A phenylalanine on one strand of a winged helix-turn-helix transcriptional regulator from Spirochaetota marks this binding site, with charged residues and loops around it. The binder is a helical miniprotein of 90 residues. All the structures and outcomes here are computed, and none has been tested in the laboratory.

The target, which may be one domain of the full protein: MSDASYLLKELISKFKLFSDETRLKIYSLLLIHPDGLFVCEISSLLAVPFYNVSKHLKELRKERLIEERRVGKYTLYFPIYENNKSDFNLLLKLIENLKDKIIDIPIYQIERIVENRSLSLNSLCKNVKDK

The starting binder: MSVFEDMREAVRRDRDPENRRRARAFAREALESGDARRILREFREVARRRGGLRGLMHALNWLIAEARVEGRDVDEAIREFARELLRELR

Co-folded model of the target and the binder:
């Protein structure tokens, strides 16, 4: 493998991934609730437009930090547990340790939105598609 | 593909006997408990430390999300998963 040039590009890419405040918040929120959240739930909890959340989730998935599963017409996103041997390892540990300071949302708010999915998810996702 | 196909694939891929023991213990406790969500929460902590359990956790997360979207009883969904998991671990 080509050495210094390739490593430098990878390092820059990894720091750029988390240099965006919104993307860092999205990842941190998924670490707080690792059994998964839909795009509209993330959008509602962070007060960030659906399109922006979806774009950041695509970037996180491309870097293999999150996975997705289809649930009806919605897509569930959750963090990958096994990614502790990457070059990201120390950075990911830092974010994990700081997630509750990065996200200032009480746990009961997250749990309430999740528990009420059968009643609220369609309303929450009105006029947008949750892929 | 279904949650249970995901679960069966995860069990087939993981050859670590300790992971199988922990998965079996989870399933038995979930079936005994009146609070299957607590048992799942404890199992998640184990799975964080054991990467081979990732596939099972993803299947469980998927199942719970389906149950919540459909308004089904989450504890019963976890117990259904637990019954199928014990069959697969036989």
């Amino acid at each position: 493998m080509s050495d210094a040039s390739y490593l430098l590009k990878e390092l820059i890419s990894k720091f750029k991934l988390f240099s965006d405040e919104t993307r860092l918040k999205i990842y941190s929120l998924l670490l707080i609730h690792p059994d998964g959240l839909f795009v509209c739930e993330i959008s509602s909890l962070l007060a960030v437009p659906f399109y922006n959340v979806s774009k950041h989730l695509k970037e996180l998935r491309k870097e293999r930090l999150i996975e997705e599963r289809r649930v009806g017409k919605y897509t569930l996103y959750f963090p990958i547990y096994e990614n502790n041997k990457s070059d990201f390892n120390l950075l990911l540990k830092l974010i994990e340790n700081l997630k509750d300071k990065i996200i200032d949302i009480p746990i009961y708010q997250i749990e309430r939105i999740v528990e009420n999915r059968s009643l609220s998810l369609n309303s929450l996702c009105k006029n947008v598609k949750d892929k | 593909m279904s949650v249970f196909e995901d679960m069966r694939e995860a069990v087939r891929r993981d050859r670590d006997p300790e992971n199988r023991r922990r998965a079996r213990a989870f399933a038995r406790e979930a079936l005994e408990s009146g609070d299957a969500r607590r048992i799942l929460r404890e199992f998640r902590e184990v799975a964080r430390r054991r990467g081979g359990l990732r596939g099972l956790m993803h299947a469980l997360n998927w199942l719970i999300a389906e149950a919540r979207v459909e308004g089904r009883d989450v504890d019963e969904a976890i117990r259904e998963f637990a019954r199928e998991l014990l069959r697969e671990l036989r």

The binder meets the target mainly through its fourth helix. Each round makes one change to the working design, the best binder so far.

Arg54, on the binder's fourth helix, forms a salt bridge with the target's Glu67. How would you describe the impact of Arg54His on predicted binding?

Positive, most likely, and the change is kept. Histidine gives up the salt bridge, rests against the target's Tyr81 and Glu82, and hydrogen bonds to the Glu82 backbone. A compact polar ring may suit this loop better than a long, flexible chain.

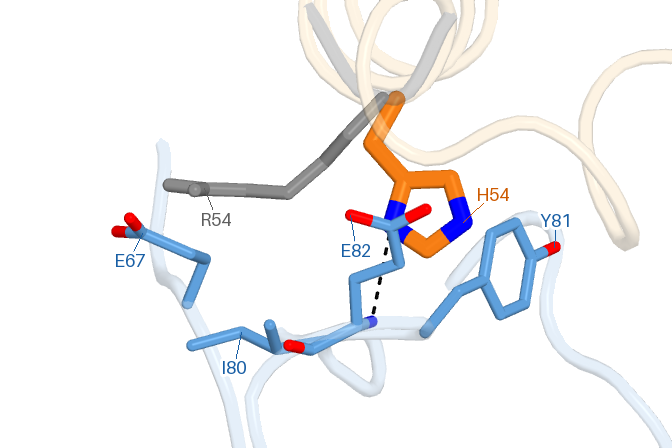
Arg54His, with the old side chain in gray, the new one in orange, and the target's Glu67, Ile80, Tyr81 and Glu82 in blue. In every panel, a dashed line is a polar contact in that particular model; the text goes by what most predictions agree on, which may be fewer bonds.

Farther along that helix, Arg68 touches the target's Val114 and shares a backbone hydrogen bond with Ser118. Following Arg68Gln, how does the binder compare with the working design?

It is predicted to bind better, so Gln68 joins His54. Glutamine keeps the backbone bond, lies against the target's Arg117 and hydrogen bonds to it. Replacing a positive charge beside that arginine with a neutral partner plausibly helps. Elsewhere, the binder's His58 gains a hydrogen bond to the target's Pro79 backbone, while its Asn61 loses one to Pro34.

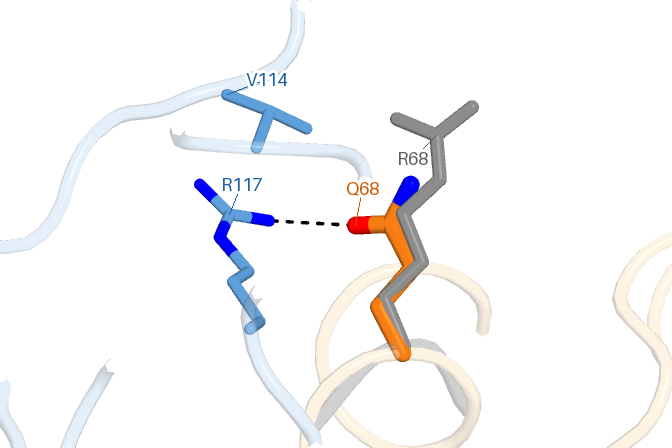
Arg68Gln beside the target's Val114 and Arg117.

Besides that bond to Pro79, the binder's His58 hydrogen bonds to the target's Glu67 and presses against Glu67 and Phe78. What's the predicted effect of His58Ser on binding?

Positive. Ser58 is carried forward with His54 and Gln68. Its hydroxyl bonds to both Glu67 and Arg69 of the target, and it still touches Phe78. The smaller residue seems to make room for its neighbors: His54 now bonds to Glu67 and meets Phe78, and Asn61 regains its bond to Pro34. This apparently outweighs lost contacts with the target's Arg70 backbone and Val71.

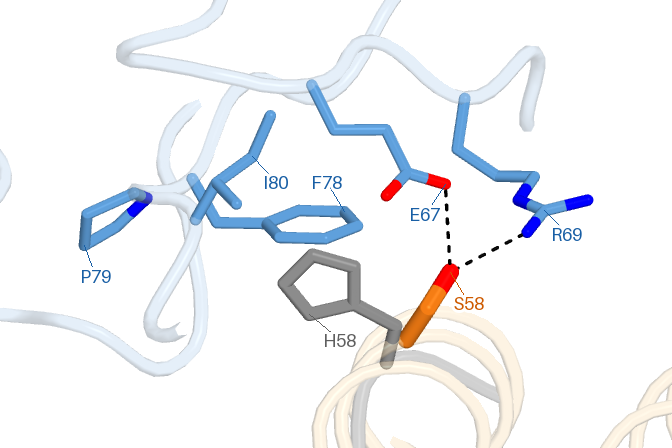
His58Ser among the target's Glu67, Arg69, Phe78, Pro79 and Ile80.

Asn61, midway along the binder's fourth helix, bonds to the target's Pro34 backbone and sits against Asp35 and Phe78. Suppose someone swapped in Asn61Lys. Would that be an upgrade for predicted binding?

No, a downgrade, so asparagine stays. Lysine keeps the same partners, but the binder's Arg44 stops packing against Asp35 and its His54 leaves Phe78. The longer chain may unsettle its neighbors, even with a charge that should suit Asp35.

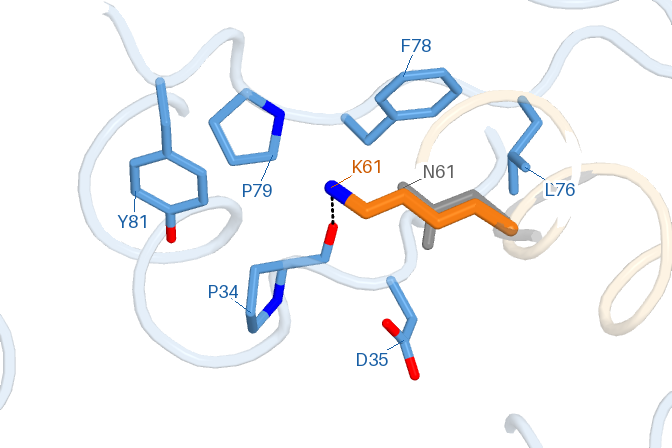
Asn61Lys near the target's Pro34, Asp35, Phe78 and Tyr81.

Glu66 of the binder's fourth helix only grazes the target's Val71. How would you describe the impact of Glu66Val on predicted binding?

Negligible, most likely, and the change is dropped. The new valine and the binder's Val69 both settle against Val71, and its Trp62 recovers a hydrogen bond to the target's Arg70 backbone. These additions sound favorable, and the contacts do not explain why they bring no gain.

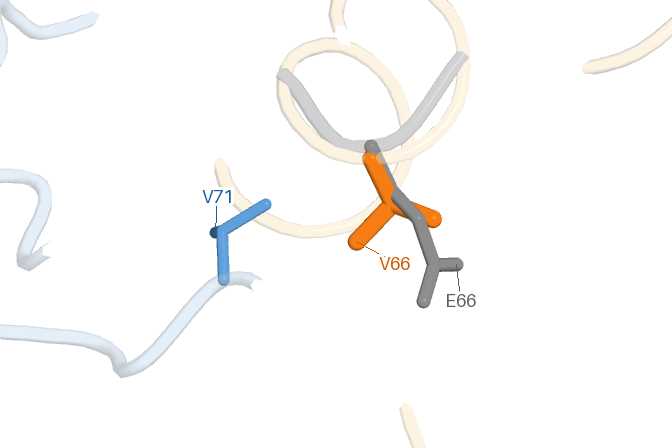
Glu66Val next to the target's Val71.

The binder's Asn61 offers an amide to the target's Pro34 backbone while touching Asp35 and Phe78. Following Asn61Met, how does the binder compare with the working design?

It is expected to bind far worse, and methionine is rejected. Contact with Asp35 and Phe78 remains, but the hydrogen bond is gone, and Arg44 again loses its packing on Asp35. The missing bond is probably only part of the cause, since lysine keeps it and also falls short.

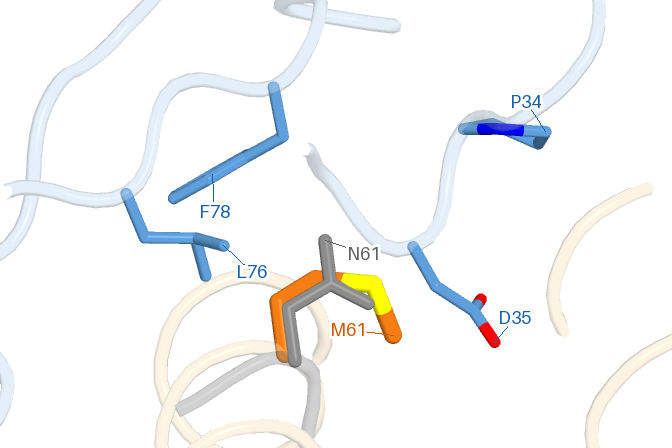
Asn61Met with the target's Pro34, Asp35, Leu76 and Phe78.

Ile64, also on the binder's fourth helix, has no consistent contact with the target. What's the predicted effect of Ile64Arg on binding?

Neutral, so isoleucine remains. Arginine reaches the target's Asp35 and forms a salt bridge, while the binder's Arg44 picks up contact with Tyr81. Asp35 already pairs with Arg44, so a second positive partner may have little to add.

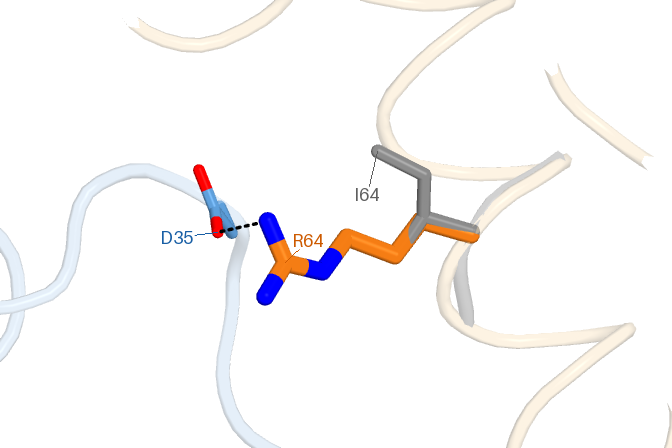
Ile64Arg beside the target's Asp35.

From the binder's first helix, Asp6 makes a salt bridge with the target's Arg69. Suppose someone swapped in Asp6Ser. Would that be an upgrade for predicted binding?

No, more of a wash, and Asp6 stays. Serine hardly reaches Arg69, yet losing the charge pair has no clear cost. The bridge may be worth little because water competes for both charges.

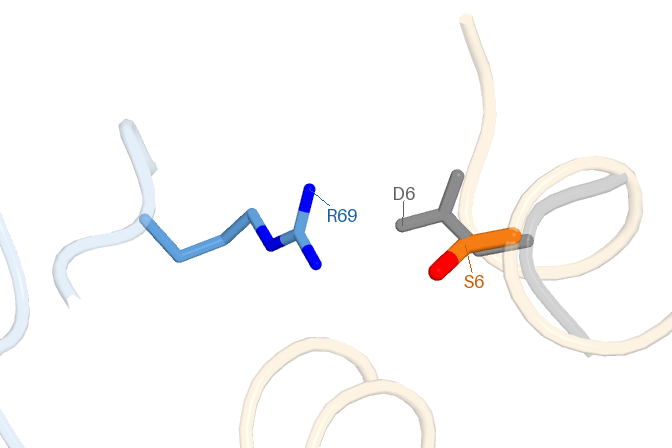
Asp6Ser near the target's Arg69.

Asn61 of the binder lies between the target's Phe78 and the loop carrying Pro34 and Asp35. How would you describe the impact of Asn61Arg on predicted binding?

Strongly negative, most likely, and it is discarded. Arginine extends to the target's Tyr81, and the binder's Ala65 gains contact with Val71, but the Pro34 bond disappears. His54 lets go of Glu67 and Phe78, and Arg44 no longer packs on Asp35. So large a side chain probably shifts the surrounding interface.

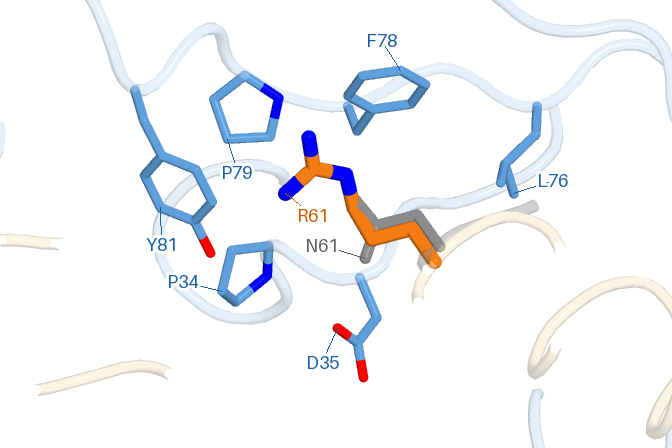
Asn61Arg among the target's Pro34, Asp35, Phe78 and Tyr81.

Glutamine carries the same amide that the binder's Asn61 presents to the target's Pro34, on a chain one carbon longer. Following Asn61Gln, how does the binder compare with the working design?

Its predicted binding is far worse, so asparagine is retained. Glutamine preserves the hydrogen bond and the existing contacts, and adds the target's Tyr81. However, Arg44 trades its packing on Asp35 for Tyr81, and His54 leaves Phe78. All four substitutes are longer than asparagine and all disturb Arg44, which suggests that length matters here even when the chemistry matches.

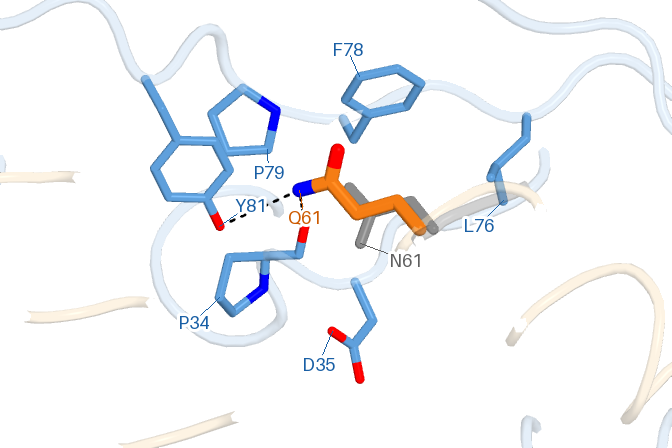
Asn61Gln alongside the target's Pro34, Asp35, Phe78 and Tyr81.

One helical turn on, the binder's Ala65 rests against the target's Leu76. What's the predicted effect of Ala65Asn on binding?

Negative, and heavily so. Alanine stays. The altered binder cannot be placed on the target with any confidence, so there are no new contacts to trust. A plausible reading is that a methyl group fits this close, hydrophobic spot and a larger polar amide does not.

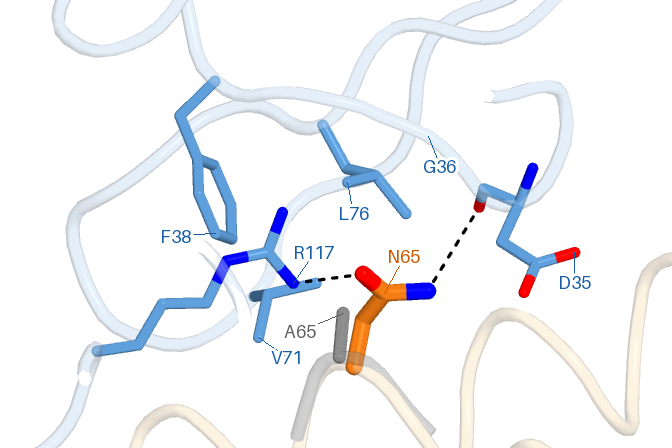
Ala65Asn with the target's Phe38, Val71 and Leu76 among the surrounding residues.

In the working design, His54 hydrogen bonds to the target's Glu67 and lies against Phe78 and Ile80. Suppose someone swapped in His54Leu. Would that be an upgrade for predicted binding?

No, a downgrade, and histidine keeps its place. Leucine loses those contacts and merely brushes the target's Tyr81. With arginine also less favored, the position seems to suit a compact ring that can both pack and hydrogen bond.

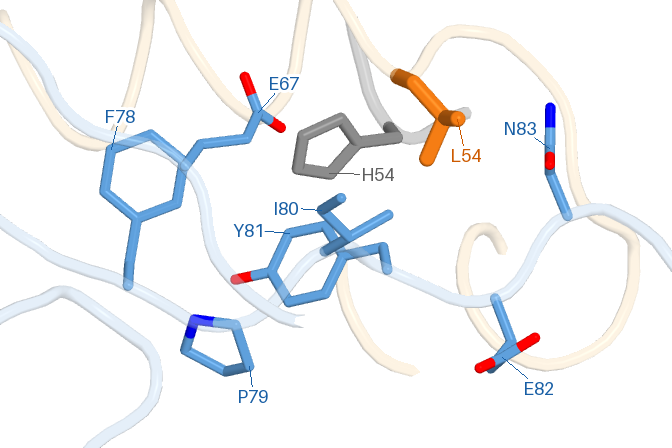
His54Leu near the target's Glu67, Phe78, Ile80 and Tyr81.

Glu70, toward the end of the binder's fourth helix, makes only glancing contact with the target's Ser118. How would you describe the impact of Glu70Arg on predicted binding?

Negligible, most likely, so it is not adopted. Arginine is just as loosely associated with Ser118. This side chain probably faces mostly solvent, where reversing its charge matters little.

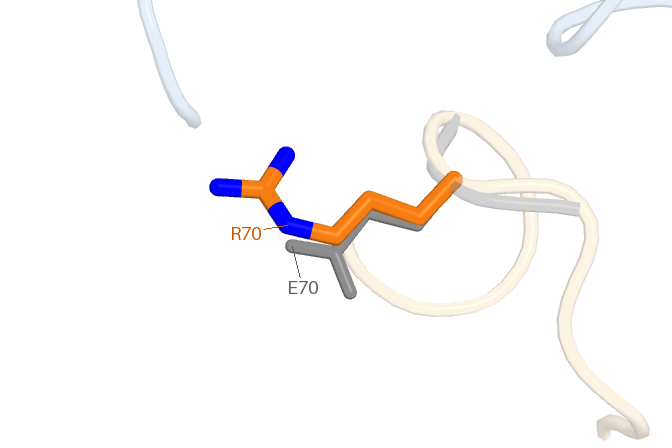
Glu70Arg, with no target residue close enough to be drawn.

Gly52, in the loop before the binder's fourth helix, has no lasting contact with the target. Following Gly52Thr, how does the binder compare with the working design?

It is predicted to bind comparably, and glycine remains. Threonine skims the target's Tyr81, while the binder's Gly51 gains a backbone hydrogen bond with Asn83. Such peripheral contacts may be too loose to help.

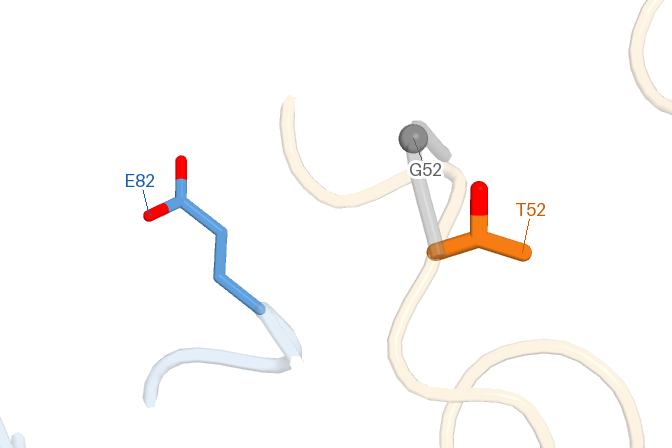
Gly52Thr near the target's Glu82.

Trp62, on the binder's fourth helix, lays its ring against the target's Arg69. What's the predicted effect of Trp62Asp on binding?

Negative, by a wide margin, and tryptophan is kept. No reliable arrangement of the complex emerges. Aspartate could in principle pair with the arginine, but it probably cannot replace the broad aromatic surface, and it may also weaken the helix.

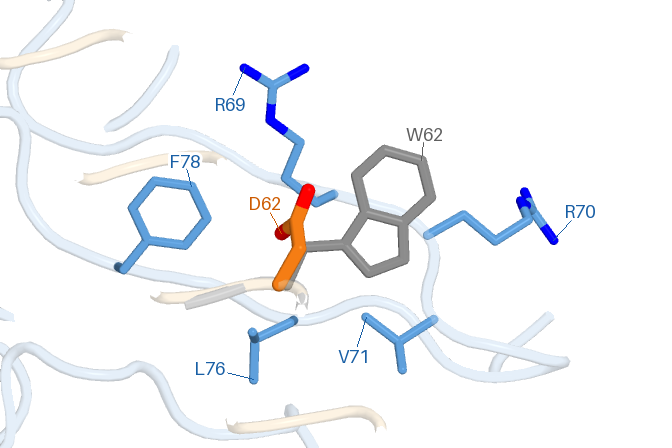
Trp62Asp facing the target's Arg69, Arg70, Val71, Leu76 and Phe78.

The binder's Ser58 hydrogen bonds to the target's Glu67 and Arg69 and touches Phe78. Suppose someone swapped in Ser58Leu. Would that be an upgrade for predicted binding?

No, a downgrade, so serine stays. Leucine touches all three residues but bonds to none. Contacts with the target's Arg70 backbone and Val71 return, while His54 loses Glu67 and Phe78. Much the same pattern accompanies histidine at position 58, suggesting that bulk here keeps His54 from seating well.

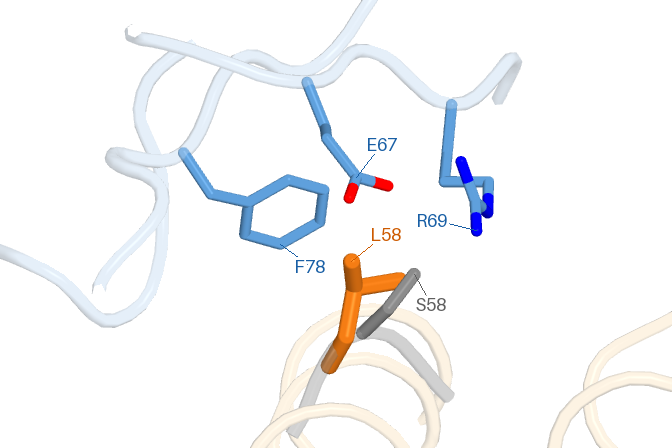
Ser58Leu against the target's Glu67, Arg69 and Phe78.

Arg44, on the binder's third helix, lies against the target's Asp35 and forms a salt bridge with it. How would you describe the impact of Arg44Lys on predicted binding?

Negligible, most likely, and arginine is left in place. Lysine keeps the bridge without the packing, His54 loses Phe78, and the binder's Val69 meets the target's Val71. Either positive residue seems adequate. This also suggests that those two packing losses cannot alone explain the setbacks at position 61.

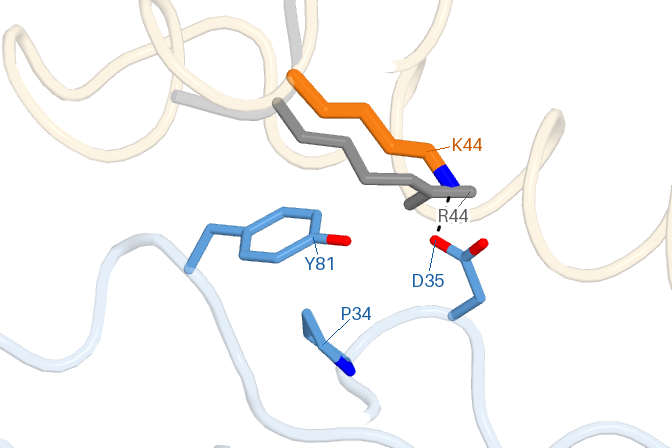
Arg44Lys beside the target's Pro34, Asp35 and Tyr81.

Gly51, in the loop between the binder's third and fourth helices, makes no regular contact with the target. Following Gly51Tyr, how does the binder compare with the working design?

Predicted binding is about the same, and the change is set aside. Tyrosine leans on the target's Glu82, but a ring against a charged loop residue probably buries little useful surface.

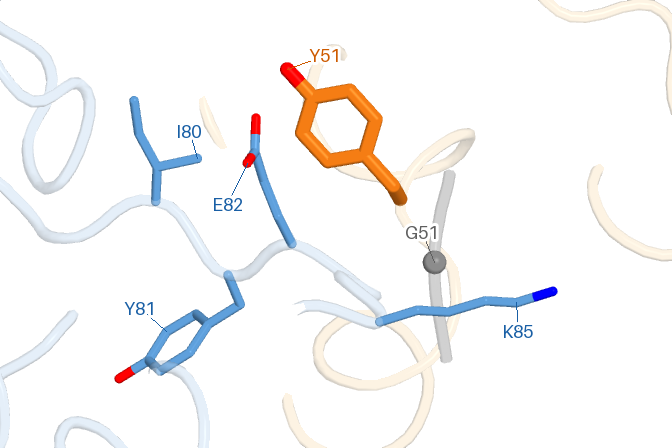
Gly51Tyr near the target's Ile80, Tyr81, Glu82 and Lys85.

The best design overall is Arg54His + Arg68Gln + His58Ser. It has a confidently modelled interface and is predicted to bind far better than the starting binder.

Its sequence: MSVFEDMREAVRRDRDPENRRRARAFAREALESGDARRILREFREVARRRGGLHGLMSALNWLIAEAQVEGRDVDEAIREFARELLRELR

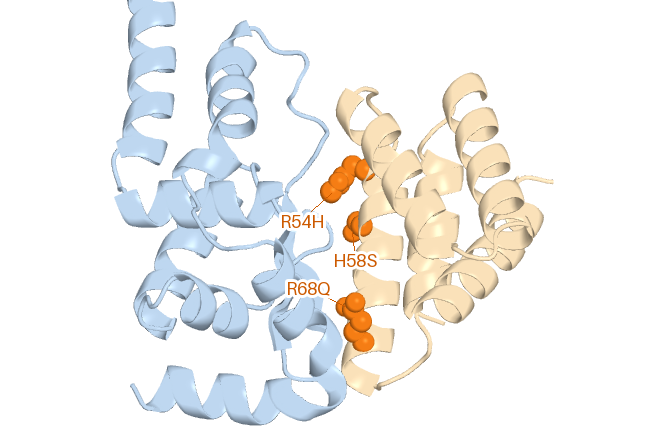
The whole final complex, with the target in pale blue, the binder in pale orange, and the side chains that differ from the start as orange spheres.

The predictions favor a binder whose fourth helix fits closely over the target's strands, with compact polar residues around Phe78. On the binder, that means histidine at 54 to bond with the target's Glu67, serine at 58 to link Glu67 and Arg69, and asparagine at 61 to reach the Pro34 backbone. They also favor tryptophan at 62 against the target's Arg69, alanine at 65 against Leu76, and neutral glutamine at 68 beside Arg117. Arginine or lysine at 44 serves as a partner for the target's Asp35.

The predictions argue against longer side chains at binder position 61, bulk at 58, leucine or arginine at 54, aspartate at 62 and asparagine at 65. The changes tried at 6, 51, 52, 64, 66 and 70 make little computed difference, even when they add contacts. Side chains that fit the center of the site appear to matter more than extra contacts around its edge.